The target here is a DUF3277 family protein from Burkholderiales, and the binder is a nanobody, numbered sequentially along its chain.

Target sequence (possibly one domain of the protein): MSDFLNFDDTYTKTALVLGVTATNFKTDDGKQIDQAKVTIYAELSGEMAVGGTGTQLLWGTSANAINLKNSGKQFPAMVELKVRKGARGLGKEAEEIVEFKYLQAARVVPVEPAKRAA

Starting nanobody: QVQLVESGGGLVQPGGSLRLSCAASGIIFSKYDVGWYRQAPGKQRELVARSVGNSLTVYADSVKGRFTISRDNDKSTVYLQMNSLKPEDTAVYYCNIAPKWTPGTPNYQSWGQGTQVTVSS

Everything below, structures and effects alike, comes from computed models and interface scoring; nothing has been measured in a lab.

The first mutant carries Ser55Gly and Thr105Ser. Binder Ser55 is in CDR2, where its backbone pairs by hydrogen bonding with the backbone of target Val111. Thr105, in CDR3, only grazes target Tyr11 and Lys13. Under Ser55Gly plus Thr105Ser, the predicted affinity of this binder moves downward, so the starting design remains the current lead. The model places neither new residue reliably. Glycine makes a chain more flexible, which may loosen the pairing at 55, but the two mutations can't be separated here.

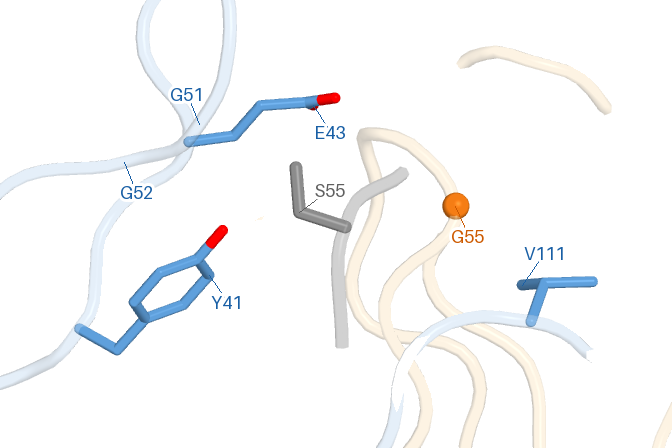
Close-up of Ser55Gly, with the old side chain in gray, the new residue in orange and target residues including Glu43, Gly51 and Val111 in blue. Each close-up shows one of several predicted models, with close polar atoms joined by dashes; the text counts only contacts that most of the models share.

The next mutant, again on the starting design, combines Thr105Gln and Asn107Tyr, both in CDR3. Thr105 makes only slight contact, as before. Asn107 does more: it pairs backbone to backbone with target Thr12, lies against Lys13 and hydrogen-bonds Thr14. Thr105Gln plus Asn107Tyr appears inconsequential for binding, as far as the prediction can tell, and the lead is unchanged. Gln105 finds no lasting partner, while Tyr107 swaps its hydrogen bonds for packing on Tyr11 and Lys13. Elsewhere, binder Tyr37 and Trp101 gain hydrogen bonds to Thr14 and Tyr11, while Val52 and Val58 lose some packing. Those gains and losses may roughly cancel.

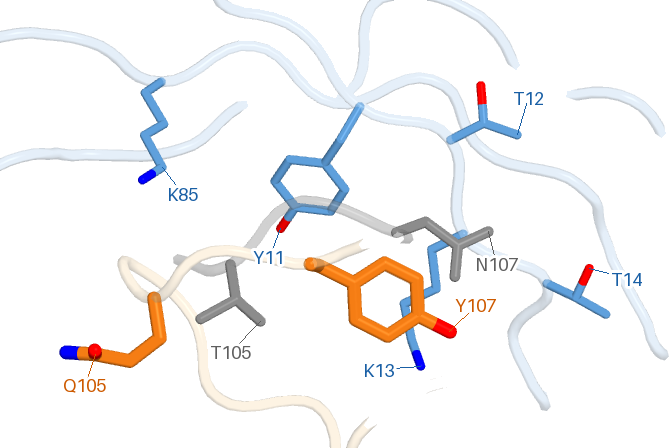
Close-up of Asn107Tyr and Thr105Gln, with the old binder laid onto the new pose, near target Tyr11, Lys13 and Thr14.

Asn107Tyr also comes up alone on the same lead, so the residue being replaced has the same contacts with Thr12, Lys13 and Thr14. Under Asn107Tyr, predicted binding to the target is unaffected, and the lead stays put. The tyrosine rests on Thr12 and Lys13 but makes none of asparagine's hydrogen bonds. A broad aromatic surface may make up for the lost polar contacts.

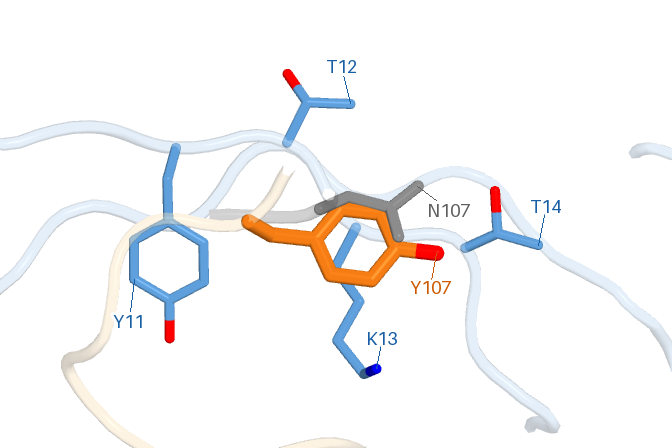
Close-up of Asn107Tyr beside target Thr12, Lys13 and Thr14.

Now Val34Ala with Leu56Pro. Val34 is in CDR1 and has no steady contact with the target. Leu56, in CDR2, lays its greasy side chain against target Tyr41 and Val108. In the event of Val34Ala plus Leu56Pro, affinity for the target will probably decrease, and the predicted drop is large. The current lead is kept. Neither new residue can be placed with confidence. Proline is rigid and has no backbone NH to donate, so it may disturb a stretch whose neighbors, 55 and 57, pair with the target through their backbones. The share due to Val34Ala is unknown.

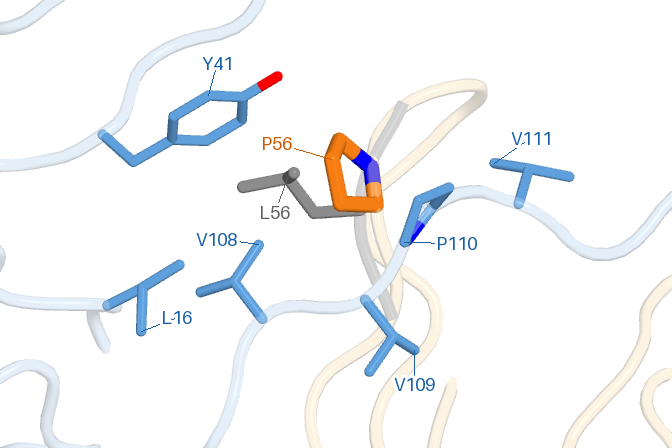
Close-up of Leu56Pro near target Tyr41, Val108 and Val109.

Gly53Gln is a single mutation in CDR2. Gly53 has no side chain and only brushes target Glu43. For Gly53Gln, predicted binding to the target is much lower, and the lead carries on without it. The model offers no dependable position for Gln53, so there are no new contacts to read. The simplest guess is size: a long side chain may not fit where glycine did.

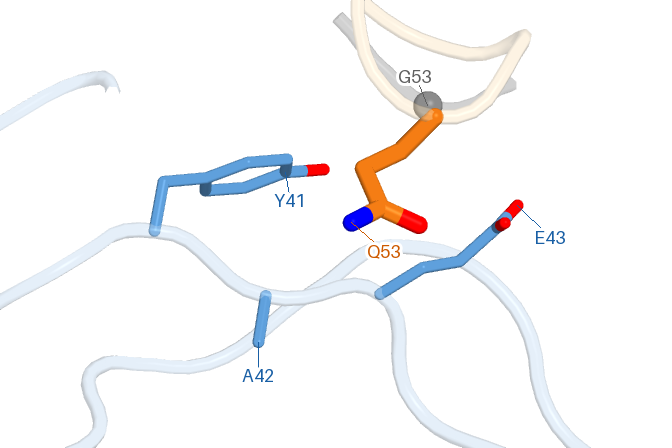
Close-up of Gly53Gln near target Tyr41, Ala42 and Glu43.

The following mutant has Leu56Tyr and Pro106Tyr. Leu56 still covers target Tyr41 and Val108, and Pro106, in CDR3, lightly touches Tyr11, Thr12 and Lys13. Under Leu56Tyr plus Pro106Tyr, the predicted affinity of this binder moves downward, and the current lead holds. Neither tyrosine has a trustworthy placement. Tyrosine is bulkier and more polar than leucine, which may suit the apolar patch at 56 less well, but Pro106Tyr could equally be involved.

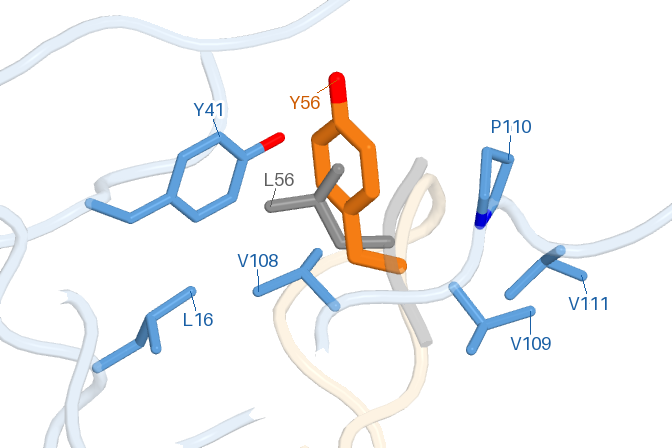
Close-up of Leu56Tyr near target Leu16, Tyr41 and Val108.

Next come Val58Ile and Asn107Asp. Val58, in CDR2, packs among target Leu16, Met78, Ala106 and Val108; Asn107 has the Thr12, Lys13 and Thr14 contacts described earlier. Val58Ile plus Asn107Asp appears beneficial to binding in the prediction, so this mutant becomes the current lead. Ile58 keeps all of valine's contacts and reaches Arg107 as well. Asp107 keeps asparagine's contacts and adds a hydrogen bond to the backbone of Thr14. One extra carbon in a greasy pocket and a negative charge near Lys13 are both plausible helpers, but they were never tried apart.

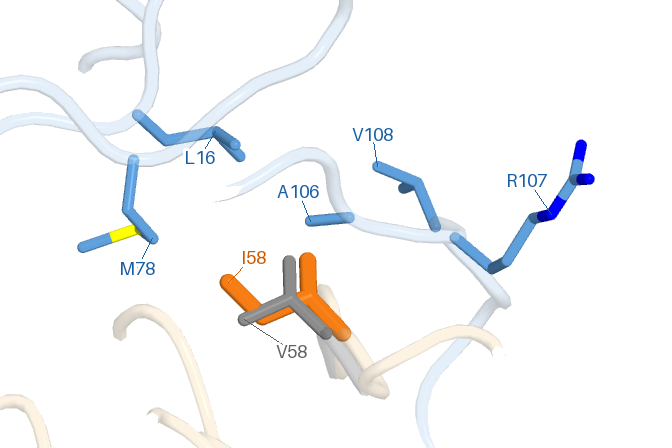
Close-up of Val58Ile among target Leu16, Met78, Ala106, Arg107 and Val108.

On the new lead, Leu56Pro returns, this time with Pro99Gly. Leu56 is still packed on Tyr41 and Val108, and Pro99, in CDR3, just reaches Lys13. Under Leu56Pro plus Pro99Gly, predicted binding to the target is far worse, and the lead is retained. Again the model can't settle either residue. The same concern about proline in a backbone-paired stretch applies, though Pro99Gly may add flexibility to CDR3 and contribute too.

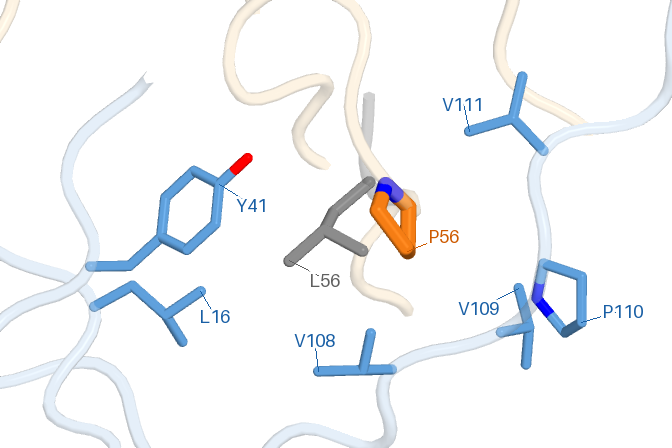
Close-up of Leu56Pro, from the mutant that also has Pro99Gly, near target Tyr41, Val108 and Val109.

Arg50Phe is a lone mutation at a CDR2 position where arginine packs on target Met78. In the event of Arg50Phe, affinity for the target will probably decrease, so the current lead stays. Phe50 hardly meets Met78. Binder Leu47 picks up some packing there, but Val52 loses Leu16, and Ile58 loses Arg107 and Val108. Phenylalanine is shorter than arginine and may not cover the same ground.

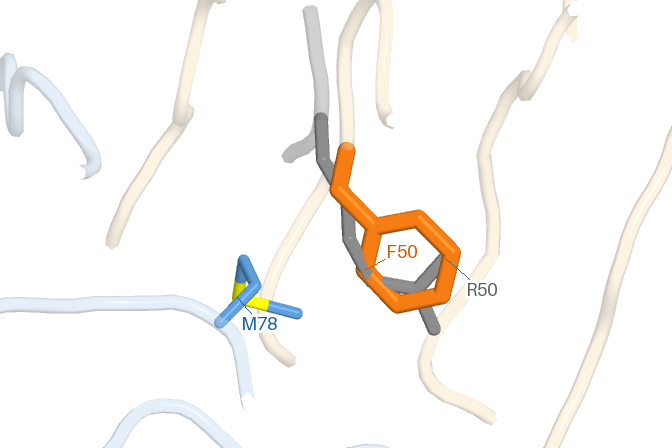
Close-up of Arg50Phe beside target Met78.

Arg50His and Gly53Asn then appear together. Arg50 is the Met78 contact, and Gly53 is the bare residue alongside Glu43. For Arg50His plus Gly53Asn, predicted binding to the target is far lower, and nothing is carried forward. Neither replacement is placed reliably. Histidine is shorter than arginine, and asparagine puts a side chain where there was none; either change could be at fault.

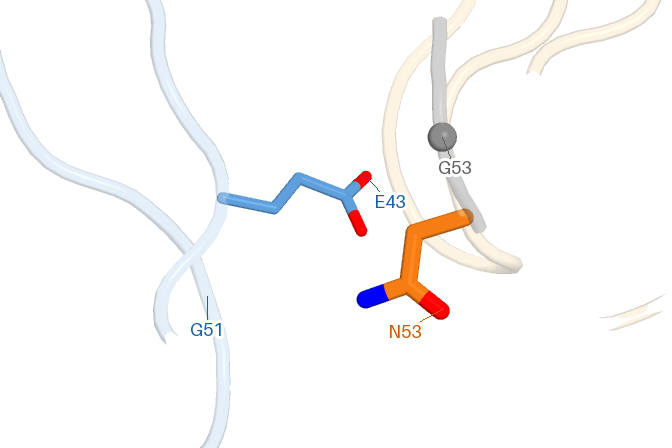
Close-up of Gly53Asn near target Glu43 and Gly51.

The next mutant pairs Asn54Gly with Pro106Ile. Asn54, in CDR2, hydrogen-bonds Glu43 through its backbone, and Pro106 now packs on Tyr11. Under Asn54Gly plus Pro106Ile, the predicted affinity of this binder moves sharply downward, and the current lead is unaltered. Gly54 only skims Glu43 and Val111, Ile106 has weak contact with Tyr11 and Lys13, and neighboring Ser55 loses its own backbone hydrogen bond to Glu43. Glycine's added flexibility may explain the loosened grip on Glu43.

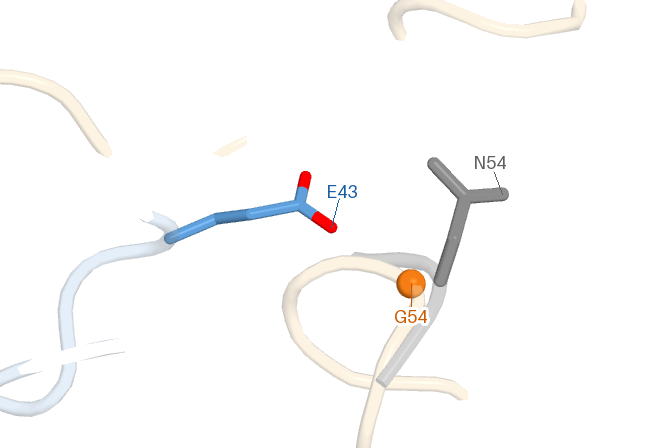
Close-up of Asn54Gly beside target Glu43.

Asn54Lys comes with Trp101His. Asn54 has the same backbone bond to Glu43, while Trp101, in CDR3, spreads over target Lys13, Ala15, Ile40 and Leu81. Asn54Lys plus Trp101His appears detrimental to binding by prediction, and the lead remains. Lys54 makes only faint contact with Glu43 and Val111 despite its opposite charge to Glu43. His101 keeps Lys13, with a hydrogen bond, but gives up the apolar residues. A smaller, more polar ring probably covers that greasy surface less well, though Asn54Lys may share the blame.

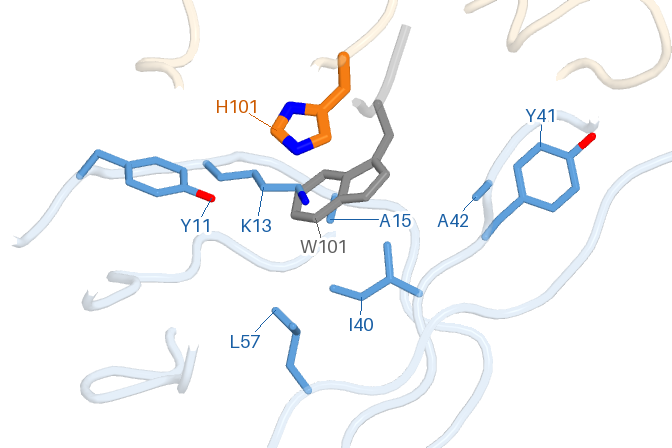
Close-up of Trp101His near target Lys13, Ala15, Ile40 and Leu57.

Val52Met is a single mutation in CDR2, where valine packs on target Leu16 and Tyr41. Under Val52Met, predicted binding to the target is better, and the mutant becomes the current lead. Met52 touches the same two residues. Lys100 now packs on Glu43 and Asp107 on Thr14, while Ile58 loses Arg107. Methionine's longer, flexible apolar side chain may simply fill the space against Leu16 and Tyr41 more fully.

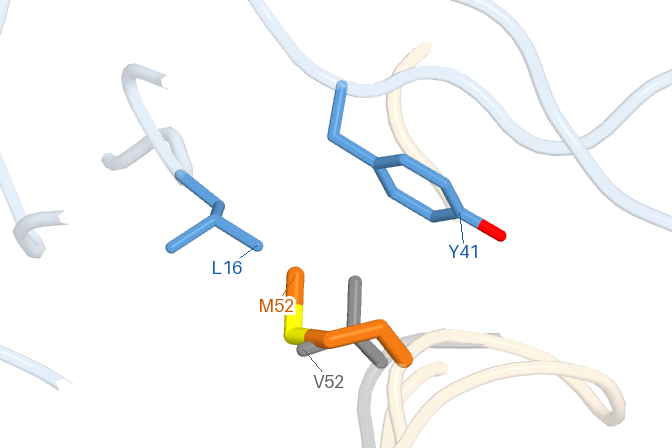
Close-up of Val52Met against target Leu16 and Tyr41.

On that lead, Lys100Pro joins Trp101Ala. Lys100 forms a salt bridge with target Glu43, and Trp101 covers Lys13, Ala15, Ile40 and Leu57. In the event of Lys100Pro plus Trp101Ala, affinity for the target will probably decrease, so the lead is kept. Pro100 has no steady contact, and Ala101 only grazes the surface the tryptophan covered. Losing a charge pair and a large aromatic side chain together fits the result, without showing which matters more.

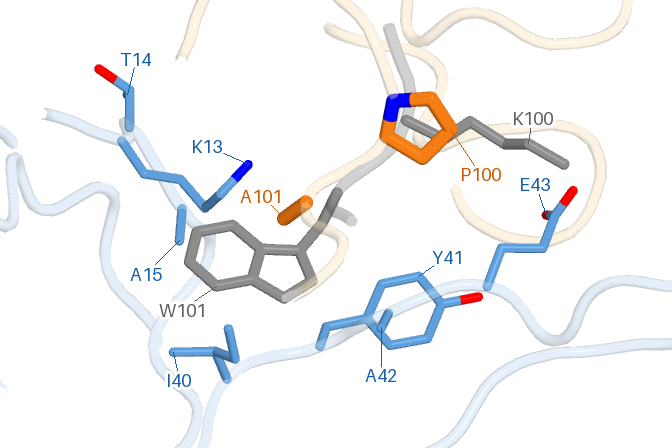
Close-up of Trp101Ala and Lys100Pro near target Lys13, Ile40 and Glu43.

Leu56Ile and Gly104Met form the next mutant. Leu56 packs on Tyr41 and Val108; Gly104, in CDR3, offers only a backbone hydrogen bond to Tyr11. For Leu56Ile plus Gly104Met, predicted binding to the target is higher, and this mutant is now the current lead. Ile56 keeps leucine's contacts. Met104 packs across Lys85, Glu93, Ala94 and Glu95, and its backbone bonds to Glu95 instead of Tyr11. Thr102 gains a backbone hydrogen bond to Lys13, though Asp107 loses some contacts with Thr12 and Thr14. The new apolar side chain at 104 is the most visible gain, but the pair isn't split.

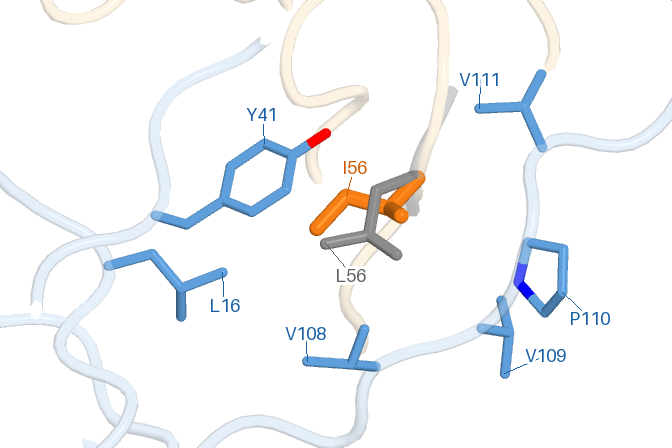
Close-up of Leu56Ile near target Tyr41, Val108 and Val109.

Ile56Tyr and Thr57Leu follow. Ile56 sits on Tyr41 and Val108, and Thr57 pairs backbone to backbone with Val109. Under Ile56Tyr plus Thr57Leu, the predicted affinity of this binder moves far downward, and the lead stands. On paper the contacts look fine: Tyr56 adds Pro110, and Leu57 keeps its pairing and packs on Val111. Met104 does lose Ala94, but the listed contacts don't really account for so large a drop.

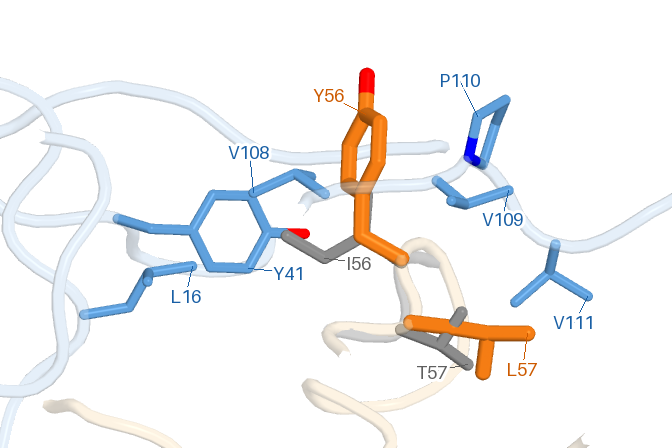
Close-up of Ile56Tyr and Thr57Leu near target Tyr41, Val108, Val109 and Val111.

Tyr59Arg is combined with Asp107Glu. Tyr59, at the end of CDR2, pairs through its backbone with target Arg107 and packs on Val109. Asp107 packs on Lys13 and hydrogen-bonds the backbone of Thr14. Tyr59Arg plus Asp107Glu appears inconsequential for binding in the prediction, and the current lead is unchanged. Arg59 keeps the backbone pairing but trades Val109 for Arg107, a residue of like charge. Glu107 retains aspartate's contacts and gains more with Thr14, so a small gain may be hiding a small loss.

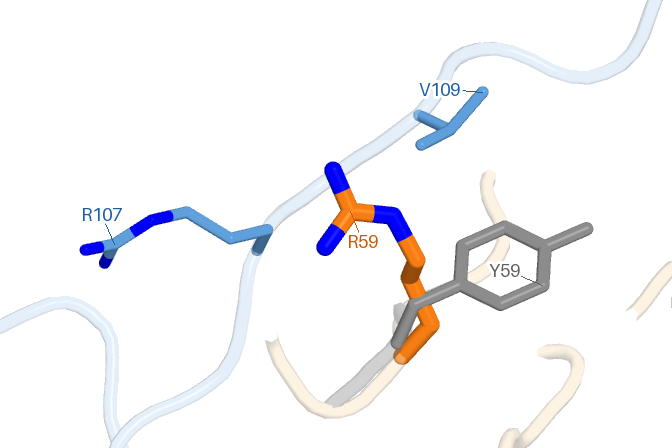
Close-up of Tyr59Arg near target Arg107 and Val109.

Ser55Phe is a single mutation. In this lead, Ser55 pairs with the backbone of Val111, packs on Gly51, and hydrogen-bonds Glu43 through both its backbone and its side chain. Under Ser55Phe, predicted binding to the target is unaffected, so the lead keeps its serine. Phe55 retains the Val111 pairing and packs on Glu43, Val50, Gly51 and Arg116, but loses the bonds to Glu43. Wider contact may be offsetting the lost polar ones.

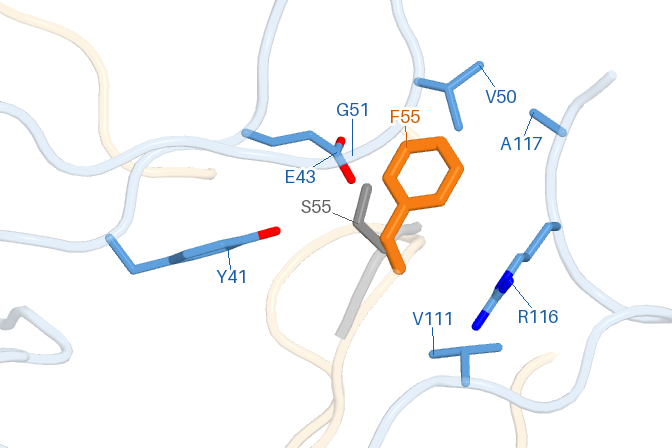
Close-up of Ser55Phe near target Glu43, Val50, Gly51, Val111 and Arg116.

The overall best is therefore the mutant that brought in Leu56Ile and Gly104Met, on top of Val58Ile, Asn107Asp and Val52Met. Its predicted binding is far better than the starting design's.

Final nanobody: QVQLVESGGGLVQPGGSLRLSCAASGIIFSKYDVGWYRQAPGKQRELVARSMGNSITIYADSVKGRFTISRDNDKSTVYLQMNSLKPEDTAVYYCNIAPKWTPMTPDYQSWGQGTQVTVSS

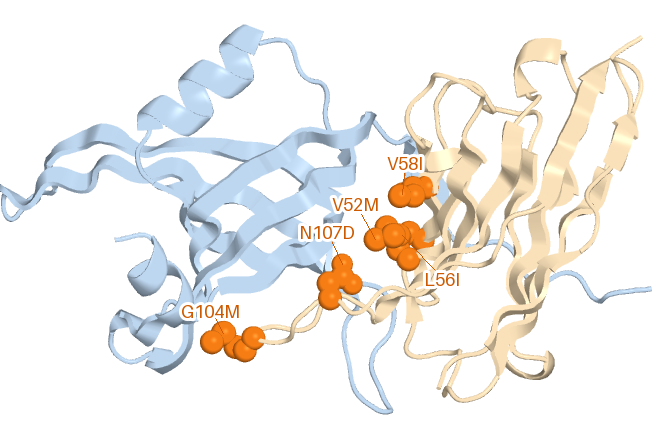
The whole final complex, with the target in pale blue, the binder in pale orange and the side chains that differ from the start as orange spheres.

So what does this target want? The predictions favor a CDR2 that pairs along the target's 107 to 111 stretch through its backbone, with apolar side chains at 52, 56 and 58 facing Leu16, Tyr41, Met78 and Val108. Methionine at 52 has the clearest support, since it was tried alone. Isoleucine at 56 and 58 looks good but arrived with other mutations. Proline or tyrosine at 56 is best avoided, with the caveat that each was only seen in company. Keep glycine at 53, where glutamine alone was heavily penalized, and arginine at 50, where phenylalanine alone fared worse. Asparagine at 54 also looks worth keeping, though both of its replacements came in pairs. Position 55 seems more forgiving: phenylalanine does about as well as serine.

In CDR3, the predictions favor a large aromatic residue at 101, over Lys13, Ala15 and Ile40, and a positive charge at 100 facing Glu43. The evidence for both comes from paired mutations. A long apolar side chain at 104 opens contact with Lys85 and the 93 to 95 stretch. Position 107 is tolerant: tyrosine matches asparagine, and an acidic residue near Lys13 and Thr14 is a reasonable choice, not a proven one. Above all, be wary of counting contacts, because tyrosine at 56 with leucine at 57 kept nearly all of them and was still predicted to bind far worse.